Side-chain replacements in an antibody against a DksA C4-type domain-containing protein

The starting design was an antibody Fv set against a DksA C4-type domain-containing protein from Paenibacillaceae, lying across the target's strands, adjoining loops and a helix. All structures and effects described here were predicted by a structural model and, however plausible, remain unverified.

Target: MMHKQEELLQRFPWAESKDGNGCGRGHLAPCWCGDGWYTLIYSMFEEIENLFKAENRPMDIEVYEIKEKYGEMRVSIGSSLREVYNIVDTYEQRSSEVCEECGEKGKIRDNNGWLSAHCDSCYQKHIG

Starting design: VH: QITLKESGPTLVKPTQTLTLTCTFSGFSRSDRVRLASWIRQPPGKALEWLASITRHDFKFYNPSLKSRLTVTKDTSKNQVVLTMTNMDPVDTATYYCARLDGDGKTYWGQGTLVTVSS VL: DIQMTQSPSSLSTSVGDRVTITCRASQDVGDELAWYQQKPGKAPKLLIYDATRLNSGVASRFSGSGSGTDFTFTISSLQPEDVATYFCQQEIPSHQTFGQGTKLEIK

In silico complex, binder last:
């Protein structure tokens, strides 16, 4: 995730974590999800950026955390534009069909009450 | 404004099966309900989680009550249904449904008191 | 199963005082913890979610802190309308549990 996070922050510098002093490296907020969701996050940030451009608004937005919860991506974000939350909701829902580890088509798996999104191959490695 | 409404019988005899329905209404985020839960509170006592169902139909039950509980949903009706078998007077409680939305917040119904007595 | 131990069970203090309530989880729950206010005959009202985040419309005198196993809820300056029972809930779907509650009263 480190290399992918650096690429995201180079492209979307407004997404840098406010809590970056401890991590000190221009991280997104805690890296609690796998690299397989990189394309989803990139597309989501691009859509948010385009929304602010279309509204002629400065990037008045804070990204607090991106993590996995219940087999889906959870994006904690603060914005004055309500439409940002609709964009986030769309990508959070899509994440349930994308393997968190490799980015291939996946589905939510239940491993003894712990939910995660994985393709068949990555799921077998995860439980094995 | 999101509202949840519990419906079902308010008086049940011992050994009978309780069926409660939670109906969701009045919202702009209905497609983002991540989790629906049933919780009860005996008079004067702490809240006790009973069961949950995710939007992807994964179901979780309180282990001490698992054999008595079934949770299902009907997304076309915006409903979540709890069935609890073999009711006993100790099961007298206010029964709540609750909904965890995609924003991390939980919304509660008003609750319905279910009394179990002869 | 994850157990939530909440303390104190009751608290009586004065208007304007600082109130502190704690919850301890038997296992690491990350930030998956909420704080609720409940008045008699009413459904619980969400105050704090994800351990530290203030719900919209909730007064700024309420706050939450902690992560992992130890969590604290604070009212910075108690008001008369804050008389209620307060409780924590860990939010992991397969292990949802509630603290037993803290009854808060004014002297």
């Amino acid at each position: 995730m480190m290399h992918k996070q650096e690429e995201l922050l180079q492209r979307f510098p407004w997404a840098e974590s406010k809590d970056g002093n401890g991590c000190g490296r221009g991280h997104l907020a805690p890296c609690w999800c796998g690299d397989g969701w990189y394309t989803l996050i990139y597309s989501m940030f691009e859509e948010i950026e385009n929304l602010f451009k279309a509204e002629n608004r400065p990037m008045d937005i804070e990204v607090y955390e991106i993590k996995e919860k219940y087999g889906e991506m959870r994006v904690s974000i603060g914005s004055s534009l309500r439409e940002v939350y609709n964009i986030v909701d769309t990508y959070e829902q899509r994440s349930s069909e994308v393997c968190e580890e490799c980015g291939e088509k996946g589905k939510i798996r239940d491993n003894n009450g712990w939910l995660s999104a994985h393709c068949d191959s990555c799921y077998q490695k995860h439980i094995g | 404004q999101i509202t949840l409404k519990e419906s079902g019988p308010t008086l049940v005899k011992p050994t009978q099966t309780l069926t409660l329905t939670c109906t969701f209404s009045g919202f702009s985020r209905s497609d983002r309900v991540r989790l629906a839960s049933w919780i009860r509170q005996p008079p004067g006592k702490a809240l006790e989680w009973l069961a949950s169902i995710t939007r992807h139909d994964f179901k979780f039950y309180n282990p001490s009550l698992k054999s008595r509980l079934t949770v299902t949903k009907d997304t076309s009706k915006n409903q979540v249904v709890l069935t609890m078998t073999n009711m006993d007077p100790v099961d007298t409680a206010t029964y709540y449904c609750a909904r965890l939305d995609g924003d991390g917040k939980t919304y509660w119904g008003q609750g319905t008191l279910v009394t179990v007595s002869s | 199963d994850i157990q939530m131990t909440q303390s104190p069970s009751s608290l009586s203090t004065s208007v304007g005082d600082r109130v502190t309530i704690t919850c301890r989880a038997s296992q690491d729950v990350g930030d998956e913890l909420a704080w609720y206010q409940q008045k008699p005959g009413k459904a619980p009202k969400l105050l704090i979610y994800d351990a530290t985040r203030l719900n919209s419309g909730v007064a700024s005198r309420f706050s939450g802190s902690g992560s992992g196993t130890d969590f604290t809820f604070t009212i910075s300056s108690l008001q008369p309308e804050d008389v209620a029972t307060y409780f924590c809930q860990q939010e992991i779907p397969s292990h949802q549990t509630f603290g037993q509650g803290t009854k808060l009263e004014i002297k």

Numbering is sequential along each chain. Binder residues are marked HC (heavy chain) or LC (light chain), and unmarked residues belong to the target.

The heavy chain met an acidic region, where HC Arg32 paired with Asp89, HC Arg34 with Glu72 and Glu92, and HC Arg55 with Glu72. Nearby, HC His56, HC Phe58 and HC Phe60 covered a surface including Ile108 and Leu115. Light-chain acids faced Lys67, Lys69 and Arg74, while HC Leu100 and LC Pro93 rested against the loop residue Tyr70. Each candidate was compared with the reference, meaning the best design up to that point.

The HC H56D/LC H95Y candidate's predicted affinity for the target decreased sharply. HC His56, in CDR-H2, had hydrogen-bonded to Glu72 and leaned on Ile108, whereas LC His95 only grazed Trp114. The candidate could not be placed reliably on the target. An aspartate beside Glu72 would plausibly be repelled, although the effects of the two replacements were not separated.

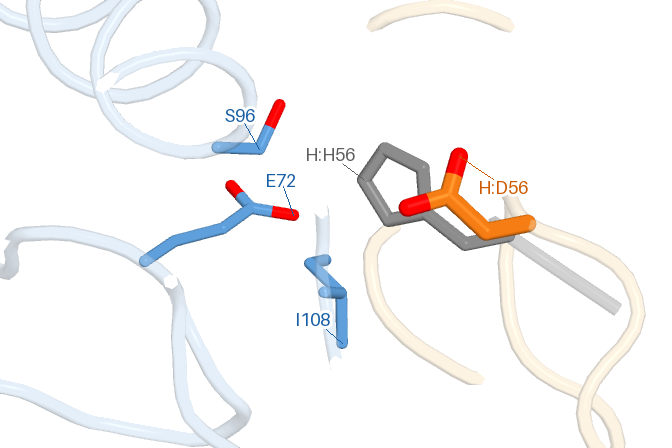
HC H56D is overlaid on the reference pose near Glu72 and Ile108, with the old side chain gray, the new one orange and target residues blue. These views use one predicted model apiece and draw its polar contacts as dashes; the text follows the consensus of the predictions, so the two can differ.

Under HC R32Y/HC F58R, modelled affinity went down steeply. HC Arg32 had formed a salt bridge with Asp89 on the helix, and HC Phe58 had lain against Ile108, Asp110 and Leu115. No dependable pose emerged. Removing the charge pair, putting a charge on a largely nonpolar patch, or both could have been responsible.

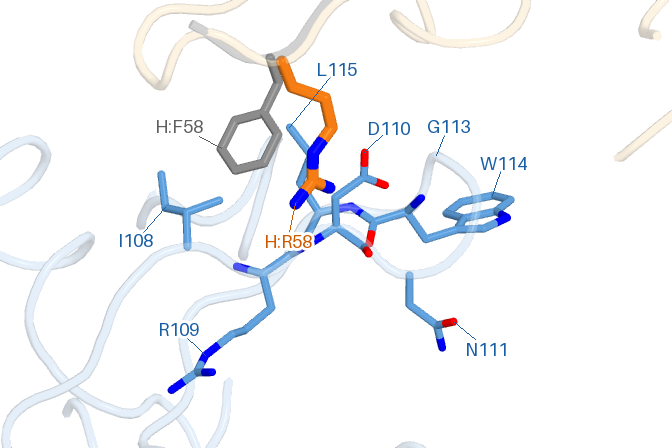
HC F58R is overlaid on the reference pose beside Ile108, Asp110 and Leu115.

Should the binder carry HC F60S, the model predicted, its affinity would fall. The phenylalanine had covered Gly113 and Leu115. The new arrangement was uncertain, but a small, polar serine probably could not supply the ring's nonpolar contact.

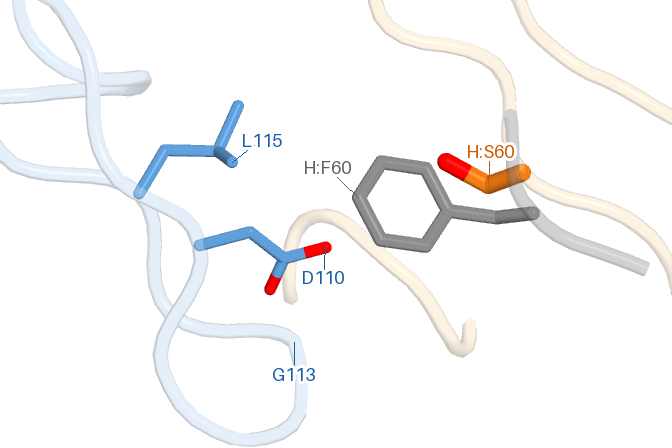
HC F60S is shown with Asp110, Gly113 and Leu115.

When HC H56Y was introduced into the reference, predicted binding was greatly weakened. With no trustworthy pose, the cause could only be inferred: tyrosine may have been too large to reproduce histidine's hydrogen bond to Glu72 while also fitting against Ile108. This single replacement showed that the position was sensitive in its own right.

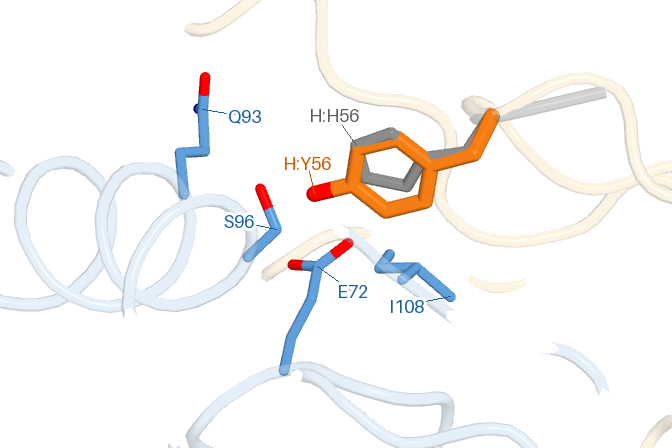
HC H56Y is overlaid on the reference pose among Glu72, Gln93, Ser96 and Ile108.

HC S28K/LC D50R was expected to weaken the complex severely. HC Ser28 had made no lasting contact, but LC Asp50, in CDR-L2, had formed salt bridges with Lys69 and Arg74. Reversing a charge beside those basic residues seemed the likelier cause, though the pair was tested together and its placement stayed unresolved.

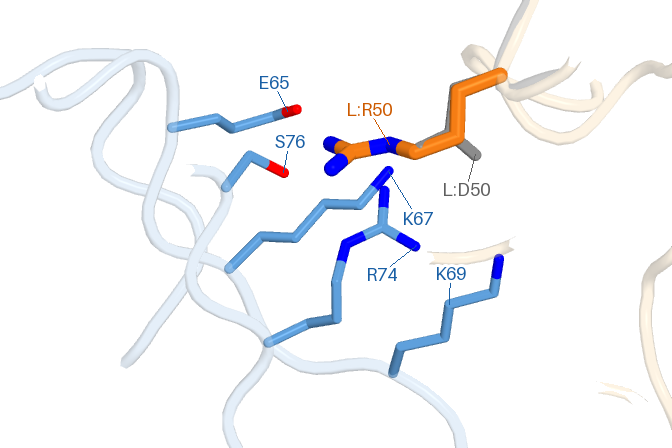
LC D50R is overlaid on the reference pose near Lys67, Lys69 and Arg74.

The HC D31R/LC D31N candidate's computed affinity increased. LC Asp31, in CDR-L1, had paired with Lys67 at the price of sitting near the like charge of Glu65. Neutral LC Asn31 hydrogen-bonded to both, as an amide can by acting as donor and acceptor. LC Thr52 also gained a hydrogen bond to Asn21, and LC Arg53 a salt bridge with Asp19. HC position 31 had no steady contact before or after, so relief of repulsion was a plausible but unisolated explanation. Both replacements were carried forward in the new reference.

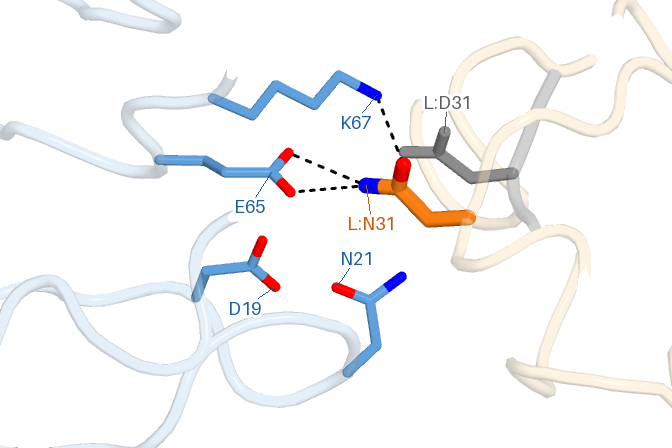
LC D31N is shown with Glu65, Lys67, Asp19 and Asn21.

Under HC F60Y, predicted affinity went down. Tyrosine added only a hydroxyl to the ring that had rested on Gly113 and Leu115, yet the model found no convincing pose. Together with the serine result, this suggested a site suited to a large side chain without a polar tip.

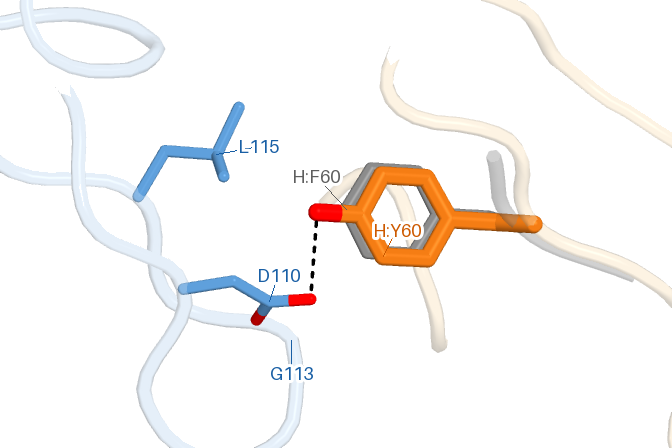
HC F60Y appears beside Asp110, Gly113 and Leu115.

With LC E91M/LC Q96Y in the binder, affinity was predicted to hold steady. In the reference, LC Glu91 formed a salt bridge with Lys69, whereas methionine merely brushed Lys69 and Tyr70. LC Tyr96 turned a marginal contact with Tyr70 into a hydrogen bond, while LC Thr52 lost its bond to Asn21. Gains and losses may have cancelled, and neither replacement was kept.

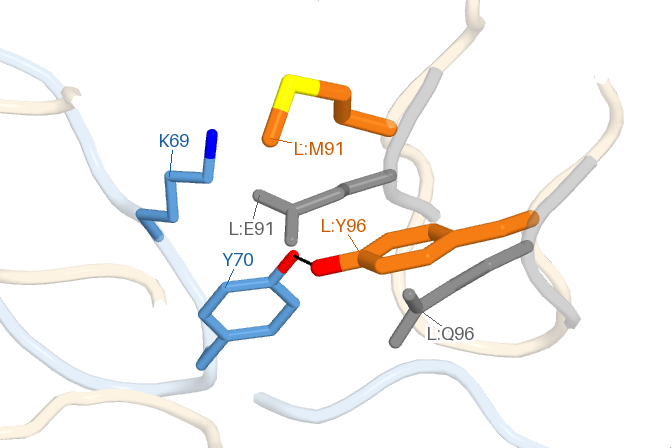
LC E91M/LC Q96Y is shown with Lys69 and Tyr70.

When LC D28Y was introduced, modelled binding was much weakened. LC Asp28, in CDR-L1, had no persistent contact with the target, and the candidate could not be positioned with confidence. The contacts did not explain this result.

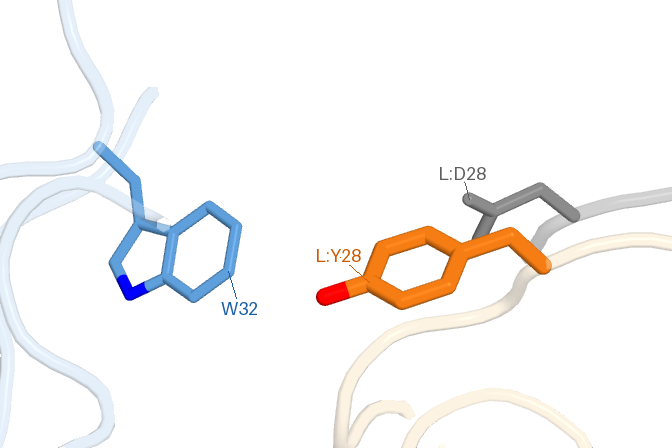
LC D28Y is shown with the target's Trp32.

LC S94L/LC Q96K was expected to leave the strength of the complex essentially unchanged. LC Ser94 had sat against Gly113, and leucine lay against Tyr70 instead. LC Lys96 skimmed Tyr70 much as glutamine had, and the bond from LC Thr52 to Asn21 disappeared. Trading contacts apparently brought no net benefit, so the reference stood.

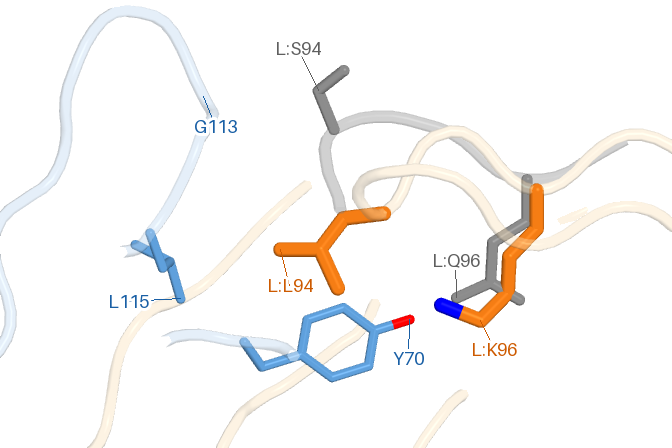
LC S94L/LC Q96K is shown near Tyr70, Gly113 and Leu115, with the old binder overlaid on the new pose.

The HC S30N/LC S94Y candidate's predicted affinity increased. Where serine had met Gly113, LC Tyr94 in CDR-L3 nestled against Tyr70, Trp114 and Leu115 and hydrogen-bonded to the Leu115 backbone. HC Asn30 stayed peripheral, lightly touching Asn86 as well as Asp89. Contacts lapsed between HC Phe60 and Gly113, LC Pro93 and Tyr70, and LC Thr52 and Asn21. The tyrosine's broad ring and hydrogen bond probably outweighed these losses, although its share was not isolated. Both replacements entered the reference.

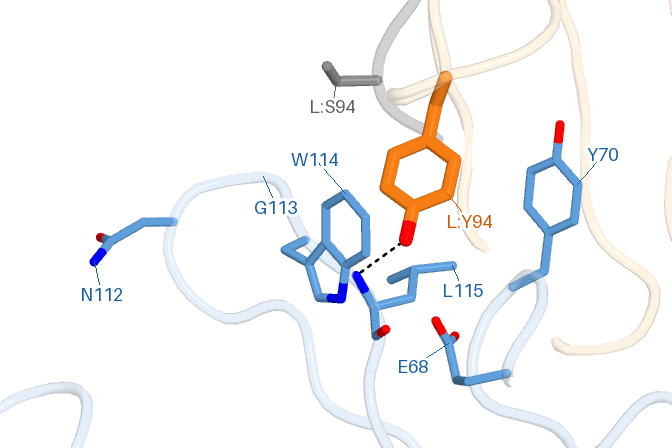
LC S94Y is shown among Tyr70, Gly113, Trp114 and Leu115.

Under HC R34D, computed affinity went down. HC Arg34, in CDR-H1, had bridged to Glu72 and Glu92, hydrogen-bonded to the Met73 backbone and lain along Arg74. Aspartate touched Tyr70 and paired with Arg74, but sat close to the negative Glu72. HC Arg32 gained contact with Glu92, while LC Asp50 lost Arg74 and LC Asn31 lost its bond to Lys67. The new acid may have both repelled Glu72 and competed with the light chain for Arg74.

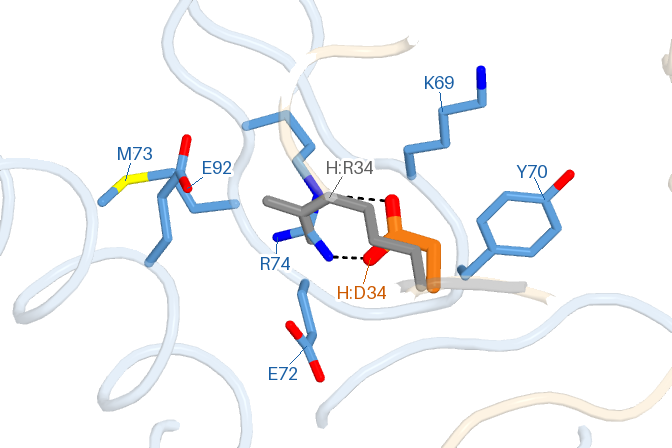
HC R34D is shown with Tyr70, Glu72, Arg74 and Glu92.

Should the binder carry HC R55N/HC F58W, its affinity would be expected to fall a long way. HC Arg55 had supplied a salt bridge to Glu72 that asparagine could not, and tryptophan may have crowded the site of HC Phe58 against Ile108, Asp110 and Leu115. No reliable structure was obtained, and either replacement could have been at fault.

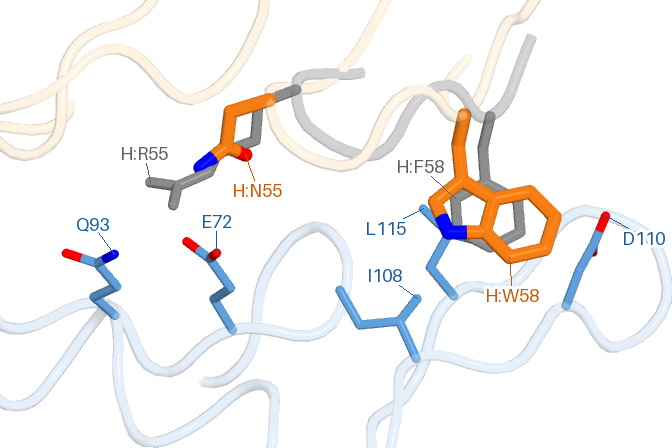
HC R55N/HC F58W is shown with Glu72, Ile108, Asp110 and Leu115.

When HC L100D/LC Y94E was introduced, predicted binding was weakened. In CDR-H3, HC Asp100 exchanged leucine's contact with Tyr70 for a salt bridge with Lys69. LC Glu94 lay against Gly113, giving up the tyrosine's contacts with Tyr70, Trp114 and Leu115, although LC Pro93 regained Tyr70. The added charge pair apparently did not repay the combined loss of nonpolar contact and the backbone hydrogen bond.

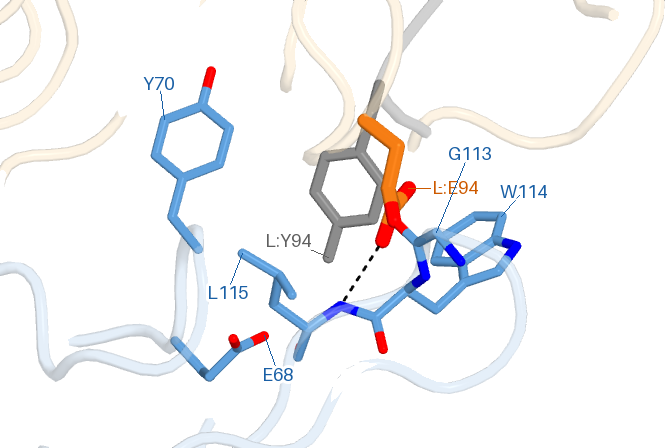
LC Y94E appears with Tyr70, Gly113, Trp114 and Leu115.

LC R53W/LC E91W was expected to weaken the complex greatly. In this reference, LC Arg53 rested on Tyr64 and LC Glu91 paired with Lys69. The candidate's position on the target was unclear, but two bulky indoles may have fitted poorly on this charged surface, and neither could form a salt bridge.

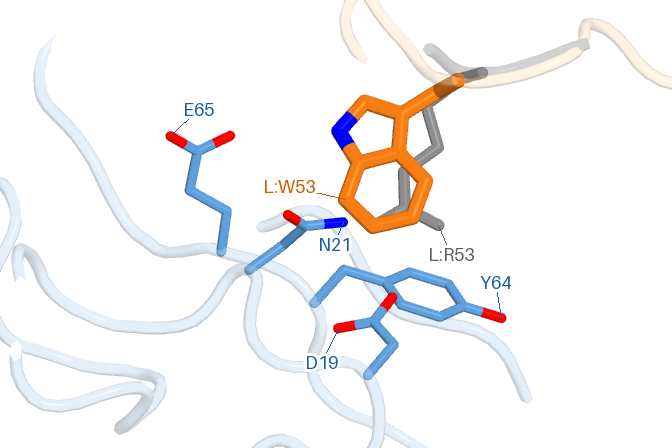
LC R53W is shown with Asp19, Asn21, Tyr64 and Glu65.

The HC R34L candidate's modelled affinity increased, and it became the reference. Leucine surrendered arginine's salt bridges with Glu72 and Glu92 and its hydrogen bond to the Met73 backbone, making only glancing contact with Lys69 and Glu72. HC Arg32 settled against Glu92, but that had also happened with aspartate, so the contacts alone did not explain the gain. Perhaps a neutral side chain suited a site where arginine lay beside Arg74 and aspartate beside Glu72, each meeting a like charge.

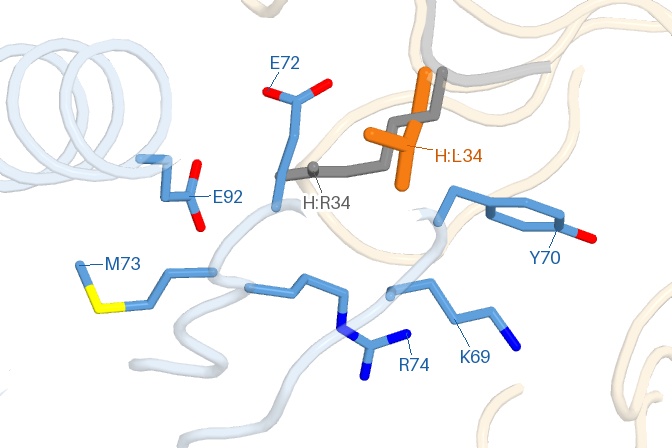
HC R34L is shown with Lys69, Glu72, Arg74 and Glu92.

That candidate was the best overall, carrying HC S30N/D31R/R34L and LC D31N/S94Y. Its predicted binding was far better than that of the start, and its interface was modelled with moderate confidence.

Final design: VH: QITLKESGPTLVKPTQTLTLTCTFSGFSRNRRVLLASWIRQPPGKALEWLASITRHDFKFYNPSLKSRLTVTKDTSKNQVVLTMTNMDPVDTATYYCARLDGDGKTYWGQGTLVTVSS VL: DIQMTQSPSSLSTSVGDRVTITCRASQDVGNELAWYQQKPGKAPKLLIYDATRLNSGVASRFSGSGSGTDFTFTISSLQPEDVATYFCQQEIPYHQTFGQGTKLEIK

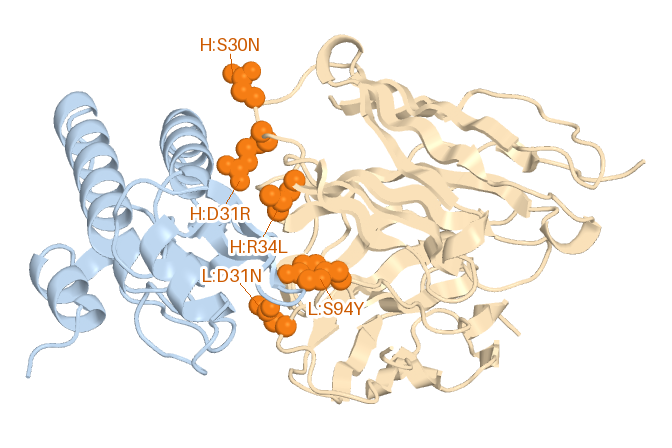
The whole final complex is shown with the target pale blue, the binder pale orange and side chains that differ from the start as orange spheres.

Taken together, the predictions favored nonpolar and aromatic cover over Tyr70, Ile108, Trp114 and Leu115. In the final design this came from LC Tyr94, with its backbone hydrogen bond, and from HC Phe58, HC Phe60 and HC Leu100, helped by HC Leu35, HC Thr54 and LC Pro93. They also favored matched polar partners: HC His56 and HC Arg55 at Glu72, HC Arg32 at Glu72, Asp89 and Glu92, LC Glu32 at Lys67 and Lys69, and LC Asp50 at Arg74. Where the target's acids and bases lay side by side, the preferred designs used neutral residues, namely leucine at HC 34 and asparagine at LC 31.

The predictions argued against aspartate at HC 34, tyrosine at HC 56 or LC 28, and serine or tyrosine at HC 60. Less directly, from paired replacements, they discouraged reversing the charge at LC 50, replacing HC Phe58, placing tryptophans at LC 53 and LC 91, and putting acids where side chains had covered Tyr70.